Designing a minibinder against a Colletotrichum protein

The binder covers a face of the target built from β-strands, where hydrophobic and polar side chains lie side by side, and continues along the target's mostly hydrophobic C-terminal tail. The target is the large polyvalent protein associated domain-containing protein of the Colletotrichum gloeosporioides species complex, possibly just one domain of it. All structures and binding outcomes here are computed rather than measured.

Target sequence: MMPYTRLQPRIIYHTAGFHVLNTDGDVKRQSRLAVQDLRHLFPNSSVTVETVWHGDTAHTVIDIQGGFIDSDRYATAFEIMKDLFMGYSISTSTTELPILVE

Starting binder, 89 residues: FDREALDELIDQLEAARGDQDKVLELLKDLAKEQGLSERAYDFARRMARDFYKNFDPKNDVEVHMFLKDLEFFLEINLIAAEAARAAAQ

Structure prediction before any mutation:
């Protein structure tokens, strides 16, 4: 049955999110550079950046959607983010989003 | 597939962020109207339930990240469902 393997092959898309906390300052240059570098690293993915307000505090959220996000490229992405947003706290997440047809 | 309907759904979900039952109802309506597979619909429901279990619907950043993932999941699965129906013709 299914205890040791998945029975059906499927396409799994990945998302990665980088949440740069408390970007109340002007981070437009860092964001532009981050998106540019991340689009190069993930050419088959959609890379977006948005400023999201939580109360009076601005946060920068960068999302990478689609394609395959292997661990080596994700680690490279994280280093890019750390370098460009030095002095900020960065929270990261990844999600697997499968295609599920009947 | 109807991308405008998906975009409208995401706006409605954000507006209803504090009401899990409404969010689940809106997902059900889109799945029925746009022909999302039963398995994809079940997965979207789990995504929503996991959000309300683990995250705060009053936190704008957490809502943003959830809705971005949900939007992408629905998009890829609506496209796949449409392609599957076309291939069955």
């Amino acid at each position: 049955m299914m205890p040791y393997t998945r029975l059906q092959p499927r396409i799994i898309y990945h998302t990665a999110g980088f949440h740069v906390l408390n970007t109340d300052g002007d981070v437009k240059r860092q964001s532009r550079l981050a998106v540019q570098d991340l689009r190069h690293l993930f050419p088959n993915s959609s890379v977006t950046v948005e400023t999201v307000w939580h109360g009076d505090t601005a946060h920068t959220v960068i999302d990478i959607q689609g394609g395959f996000i292997d661990s080596d490229r994700y680690a490279t992405a994280f280093e890019i983010m750390k370098d460009l947003f030095m002095g900020y706290s960065i929270s990261t997440s990844t999600t697997e989003l499968p295609i599920l047809v009947e | 597939f109807d991308r405008e309907a998906l975009d409208e759904l995401i706006d409605q979900l954000e507006a209803a962020r504090g009401d899990q039952d409404k969010v689940l109802e809106l997902l059900k309506d889109l799945a029925k109207e746009q022909g999302l597979s039963e398995r994809a619909y079940d997965f979207a429901r789990r995504m929503a339930r996991d959000f309300y279990k683990n995250f705060d619907p009053k936190n704008d950043v957490e809502v943003h990240m959830f809705l971005k993932d949900l939007e992408f999941f629905l998009e890829i699965n609506l496209i796949a469902a449409e392609a599957a129906r076309a291939a069955a013709q």

The binder's fourth helix lies across the strands and reaches the tail, which also meets helix 3 and the loop before it. Each candidate is made from, and compared with, the best design so far, called the reference. Changes are always to the binder.

1. Are F43→Y and H64→N worth making? Probably not; binding is predicted to fall sharply. In the reference, F43 on helix 3 rests against target P98 and L100, while H64 on helix 4 hydrogen-bonds to target E50 and D63 and touches target V52 and V61. The candidate cannot be placed reliably on the target. A hydroxyl may be unwelcome beside the hydrophobic tail, or asparagine may be too small to cover the valines, but the effects cannot be separated.

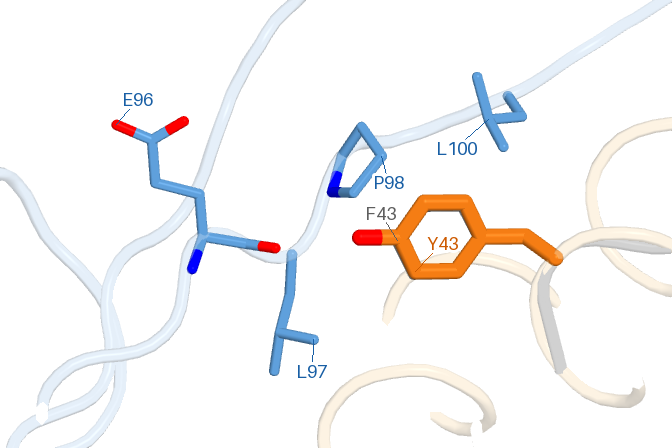
F43→Y laid onto the reference pose, with the old side chain gray, the new one orange and target E96, L97, P98 and L100 blue. Dashes in these pictures mark polar contacts in a single prediction; some don't hold up in repeat predictions, and the text doesn't count them.

2. Do K68→A and F73→V, both on helix 4, favour binding or disfavour it? They strongly disfavour it in the prediction. K68 lies against target D63 and makes a backbone hydrogen bond with target Q65, and F73 covers target L97 and P98. With both shortened, no convincing binding arrangement emerges. Lost packing is a likely cause, though either change could be responsible.

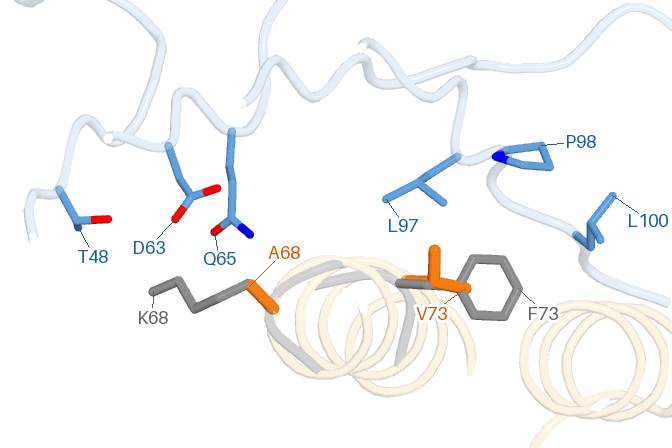
K68→A and F73→V laid onto the reference pose, near target D63, Q65, L97 and P98.

3. Does F72→A hurt or help? It hurts predicted binding badly. The ring of F72 extends from helix 4 to sit among target Y13, T15, Q65 and G66, and without it the binder's position becomes uncertain. A methyl group cannot fill the same space, which suggests that the ring anchors the helix to the strands.

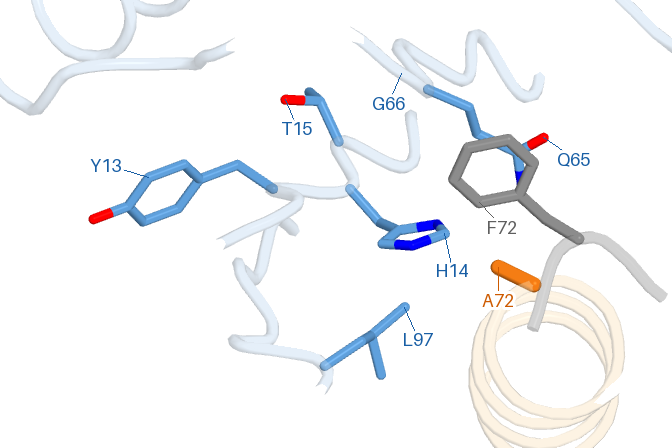
F72→A among target Y13, T15, Q65, G66 and L97.

4. Are D60→N and H64→Y likely to hurt the interaction? No, they are predicted to help it. Near the start of helix 4, D60 only leans on target W53, whereas N60 hydrogen-bonds to that residue's backbone. Y64 gives up the histidine's hydrogen bonds but stays against target E50, V52 and V61. Elsewhere, binder K68 gains packing with target Q65, binder V61 leaves target H19, and binder D69 and F72 lose contact with target T15. The amide's ability to donate a hydrogen bond, or the larger ring's cover of the valines, may outweigh these losses. Both changes enter the reference.

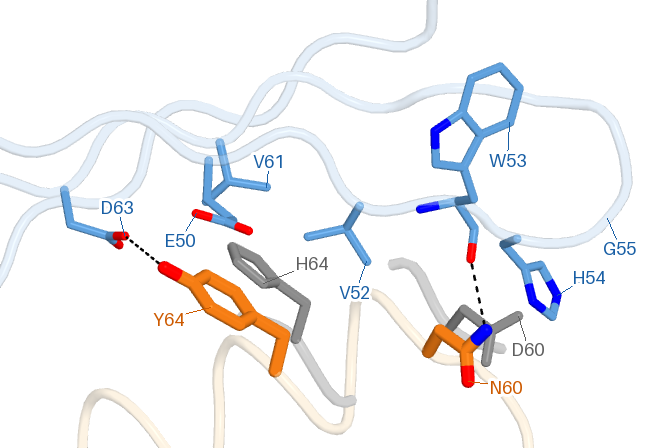
D60→N and H64→Y with target E50, V52, W53, V61 and D63.

5. What does F73→M do to affinity? It lowers the predicted affinity greatly. In this reference, F73 sits against target L97, P98 and L100, but the methionine candidate finds no dependable fit. Methionine is also hydrophobic, so the tail seems to need something more, perhaps the broad, rigid face of a ring.

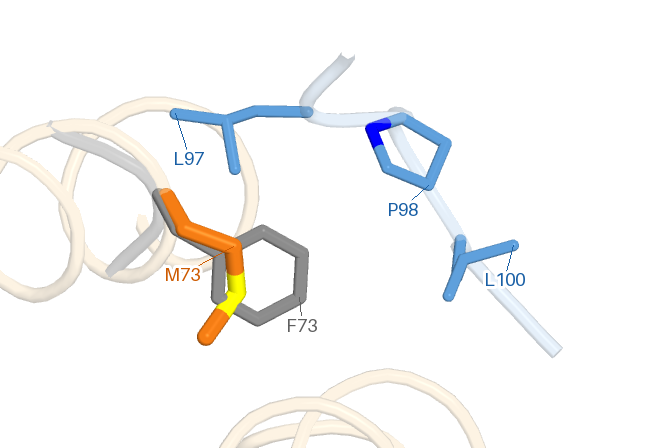
F73→M laid onto the reference pose, beside target L97, P98 and L100.

6. S37→M with N77→F: good idea or bad idea for binding? A bad idea, with a large drop expected. S37, in the loop before helix 3, hydrogen-bonds to the backbone of target L100 and touches target V101 and E102. N77 on helix 4 bonds to the backbone of target P98 and L100 and touches target I99. The candidate's contacts are too uncertain to describe. Neither new side chain can donate a hydrogen bond, so either could loosen the hold on the tail.

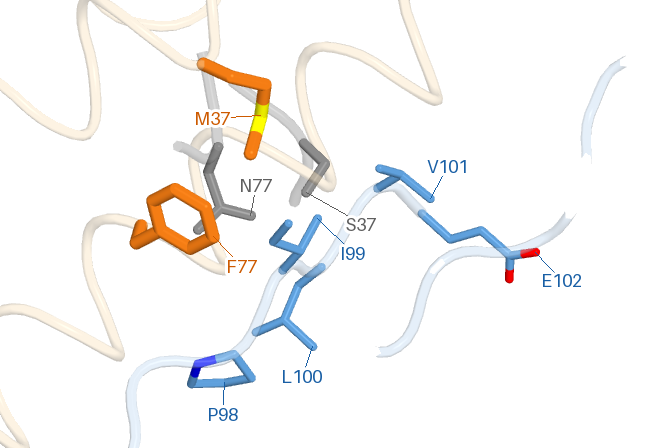
S37→M and N77→F laid onto the reference pose, along target P98 to E102.

7. Is it worth making N60→S and D69→T? Probably not; binding is predicted to fall. S60 loses the hydrogen bond to the backbone of target W53 and only grazes that strand, perhaps because serine is too short. Midway along helix 4, D69 hardly reaches the target, while T69 meets target L97. Binder N77 also loses its contact with target I99. The new packing apparently fails to repay the losses, although neither change is tested alone.

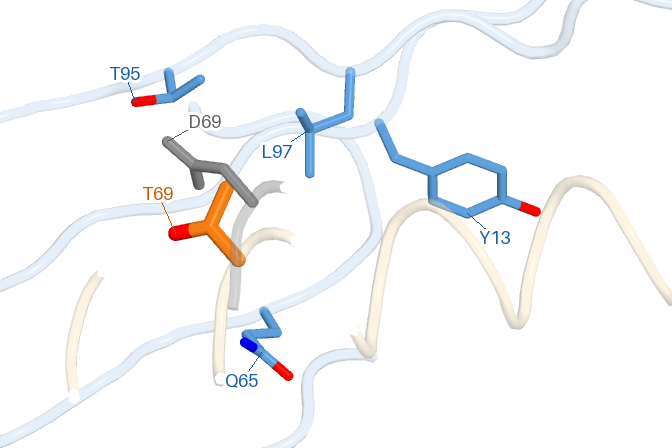
D69→T near target Y13, Q65, T95 and L97.

8. Does D69→Q favour binding or disfavour it? It favours it, as modelled. Where aspartate only brushes target Y13, T95 and L97, glutamine hydrogen-bonds to target T15. Binder F72 also regains target T15, and binder V61 and M65 settle against target H19. The longer, neutral side chain plausibly reaches its partner while letting the helix sit more snugly. Q69 joins N60 and Y64 in the reference.

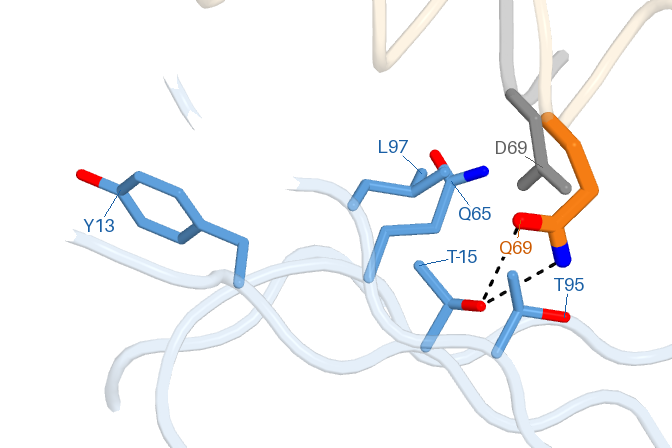
D69→Q near target Y13, T15, T95 and L97.

9. Do F43→L and N59→S hurt or help? They hurt, and the computed loss is large. F43 packs against target P98 and L100, whereas the loop residue N59 scarcely meets target H54. The candidate yields no trustworthy complex. Losing the ring is the more obvious suspect, but a contribution from the loop change cannot be excluded.

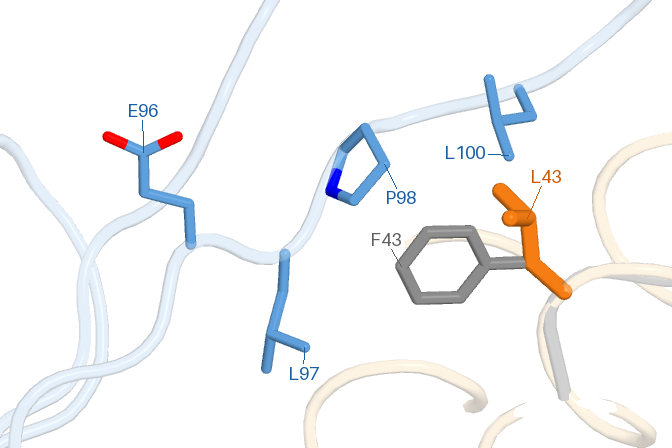
F43→L laid onto the reference pose, beside target L97, P98 and L100.

10. Is N77→I likely to hurt the interaction? Yes, it is predicted to hurt it severely. The amide of N77 hydrogen-bonds to the backbone of target P98 and L100, and with isoleucine the binder has no well-defined placement. Although the tail's side chains are largely hydrophobic, its backbone appears to need a polar partner here.

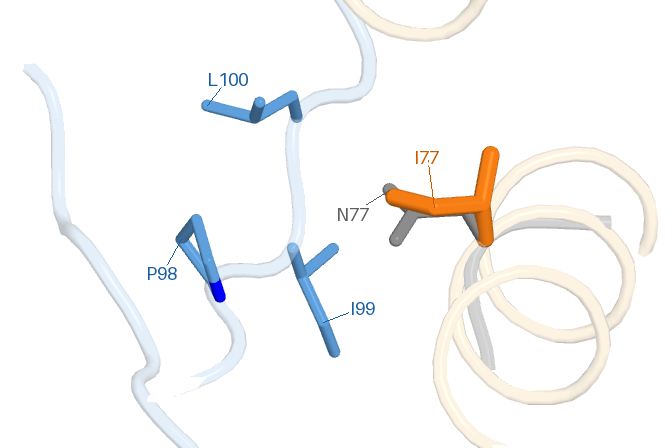
N77→I laid onto the reference pose, beside target P98, I99 and L100.

11. What do R39→Q and F73→Q do to affinity? They are expected to lower it steeply. R39 on helix 3 lies along target L100 and E102, and F73 covers target L97 and P98. Where the candidate would sit is unclear. A polar amide is probably a poor substitute for the ring, in keeping with the methionine result, though the loss of arginine may add to the damage.

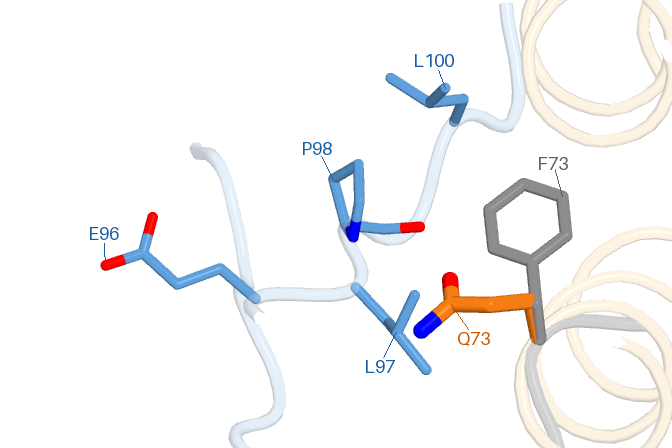
F73→Q laid onto the reference pose, near target L97, P98 and L100.

12. Q69→D with F72→E: good idea or bad idea? A bad idea, since modelled binding drops. D69 hydrogen-bonds to target H14 and T95 in place of T15. E72 keeps target Q65 and L97, but trades the ring's contacts with target Y13, T15 and G66 for packing on target I12 and a salt bridge to target R10. Binder I76 gains target L97, while the start of helix 4 loses target H19 and H54. The new polar contacts may partly compensate for losing the ring and the glutamine.

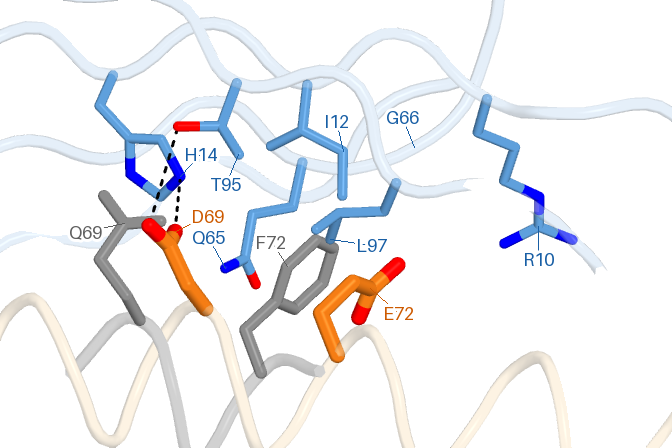
Q69→D and F72→E among target R10, I12, H14, Q65 and T95.

13. Is I76→F worth making? Probably not; a large fall in binding is predicted. I76 on helix 4 touches target Y13 and I99, and phenylalanine keeps only Y13. Further away, binder N60 loses target H54, and binder M65 loses target H19 and V61. These distant losses suggest that the ring is too bulky and shifts the helix.

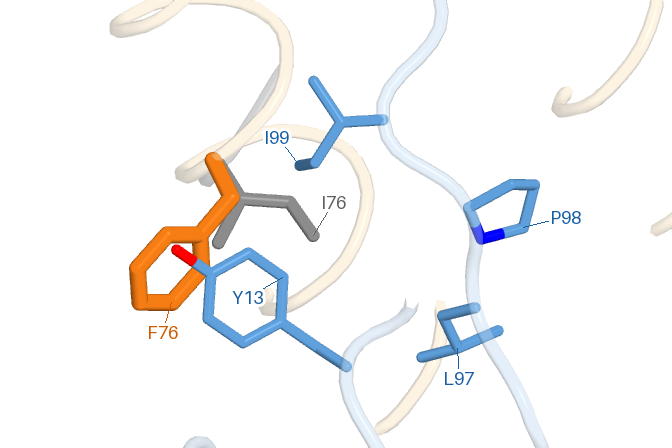
I76→F beside target Y13, L97, P98 and I99.

14. Does Q69→H favour binding or disfavour it? It heavily disfavours it in the prediction. Histidine hydrogen-bonds to target D63 instead of T15, and binder M65 parts from target H19. The stiffer ring may be unable to follow glutamine's path to T15, though these modest differences do not fully explain so large a loss.

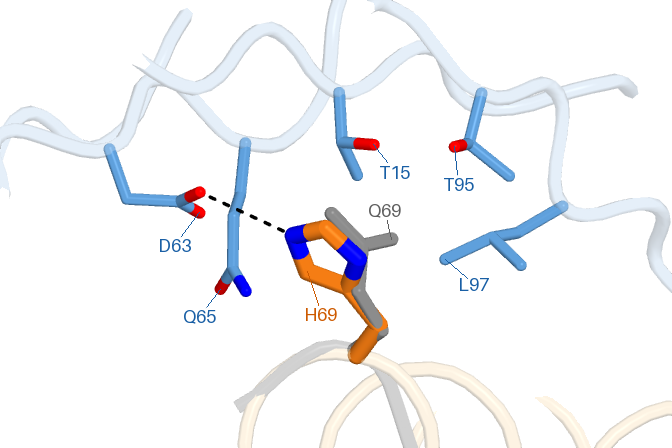
Q69→H near target T15, D63, Q65 and T95.

15. Does K58→R hurt or help? Neither; predicted binding stays about the same. Lysine and arginine alike only skim target H54 from this loop position, so exchanging one positive side chain for another probably alters little. The reference keeps K58.

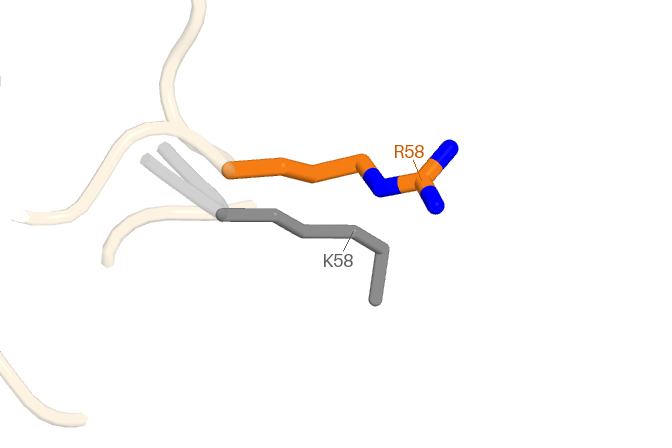
K58→R, with no target residue close enough to be drawn.

16. Are R39→K and I76→V likely to hurt the interaction? Yes, they are predicted to weaken it. R39 rests on target L100 and E102, whereas K39 hardly reaches the tail. V76 retains the contacts with target Y13 and I99. Binder E38 now comes against target E102, bringing negative charges together. That repulsion and the lost arginine packing could explain the decline, but the smaller valine may also contribute.

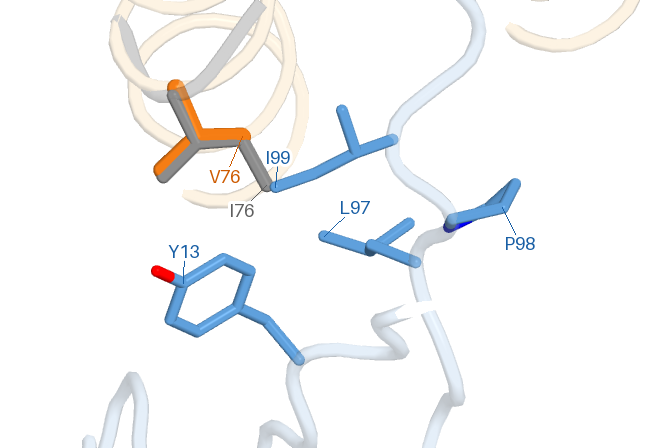
I76→V beside target Y13, L97, P98 and I99.

The best design overall is candidate 8, which carries D60→N, H64→Y and D69→Q. It is predicted to bind far better than the starting binder, and its interface is modelled with confidence.

Final sequence: FDREALDELIDQLEAARGDQDKVLELLKDLAKEQGLSERAYDFARRMARDFYKNFDPKNNVEVYMFLKQLEFFLEINLIAAEAARAAAQ

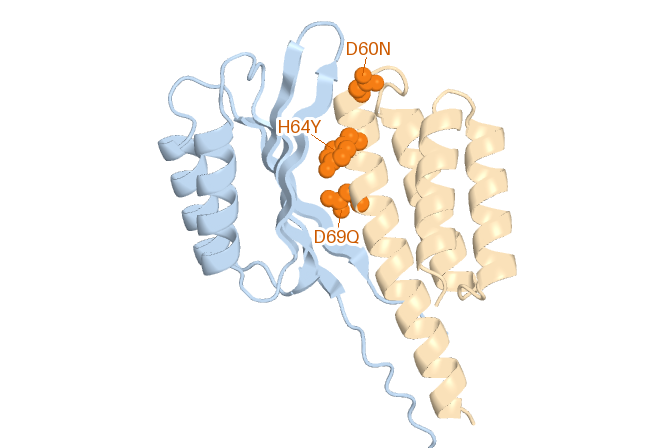
The whole final complex, with the target pale blue, the binder pale orange and the changed side chains N60, Y64 and Q69 as orange spheres.

On the strands, the predictions favour a closely fitted helix with phenylalanine at binder position 72, against target Y13, T15, Q65, G66 and L97, and isoleucine at 76, against target Y13 and I99. Glutamine at 69 supplies a long, neutral hydrogen-bonding partner for target T15. Asparagine at 60 and tyrosine at 64 are favoured as a pair, one bonding to the backbone of target W53 and the other covering target E50, V52 and V61.

Along the tail, the predictions favour both covering the side chains and bonding to the backbone. Binder F73 and F43 provide hydrophobic rings, R39 adds packing, and N77 and S37 provide hydrogen bonds. The evidence is firmest for F73 and N77, since the others are changed only in combination. The things to avoid are removing the rings at 72 and 73, putting a hydrophobic side chain at 77, adding bulk at 76, placing histidine at 69 and, more tentatively, bringing a negative charge close to target E102.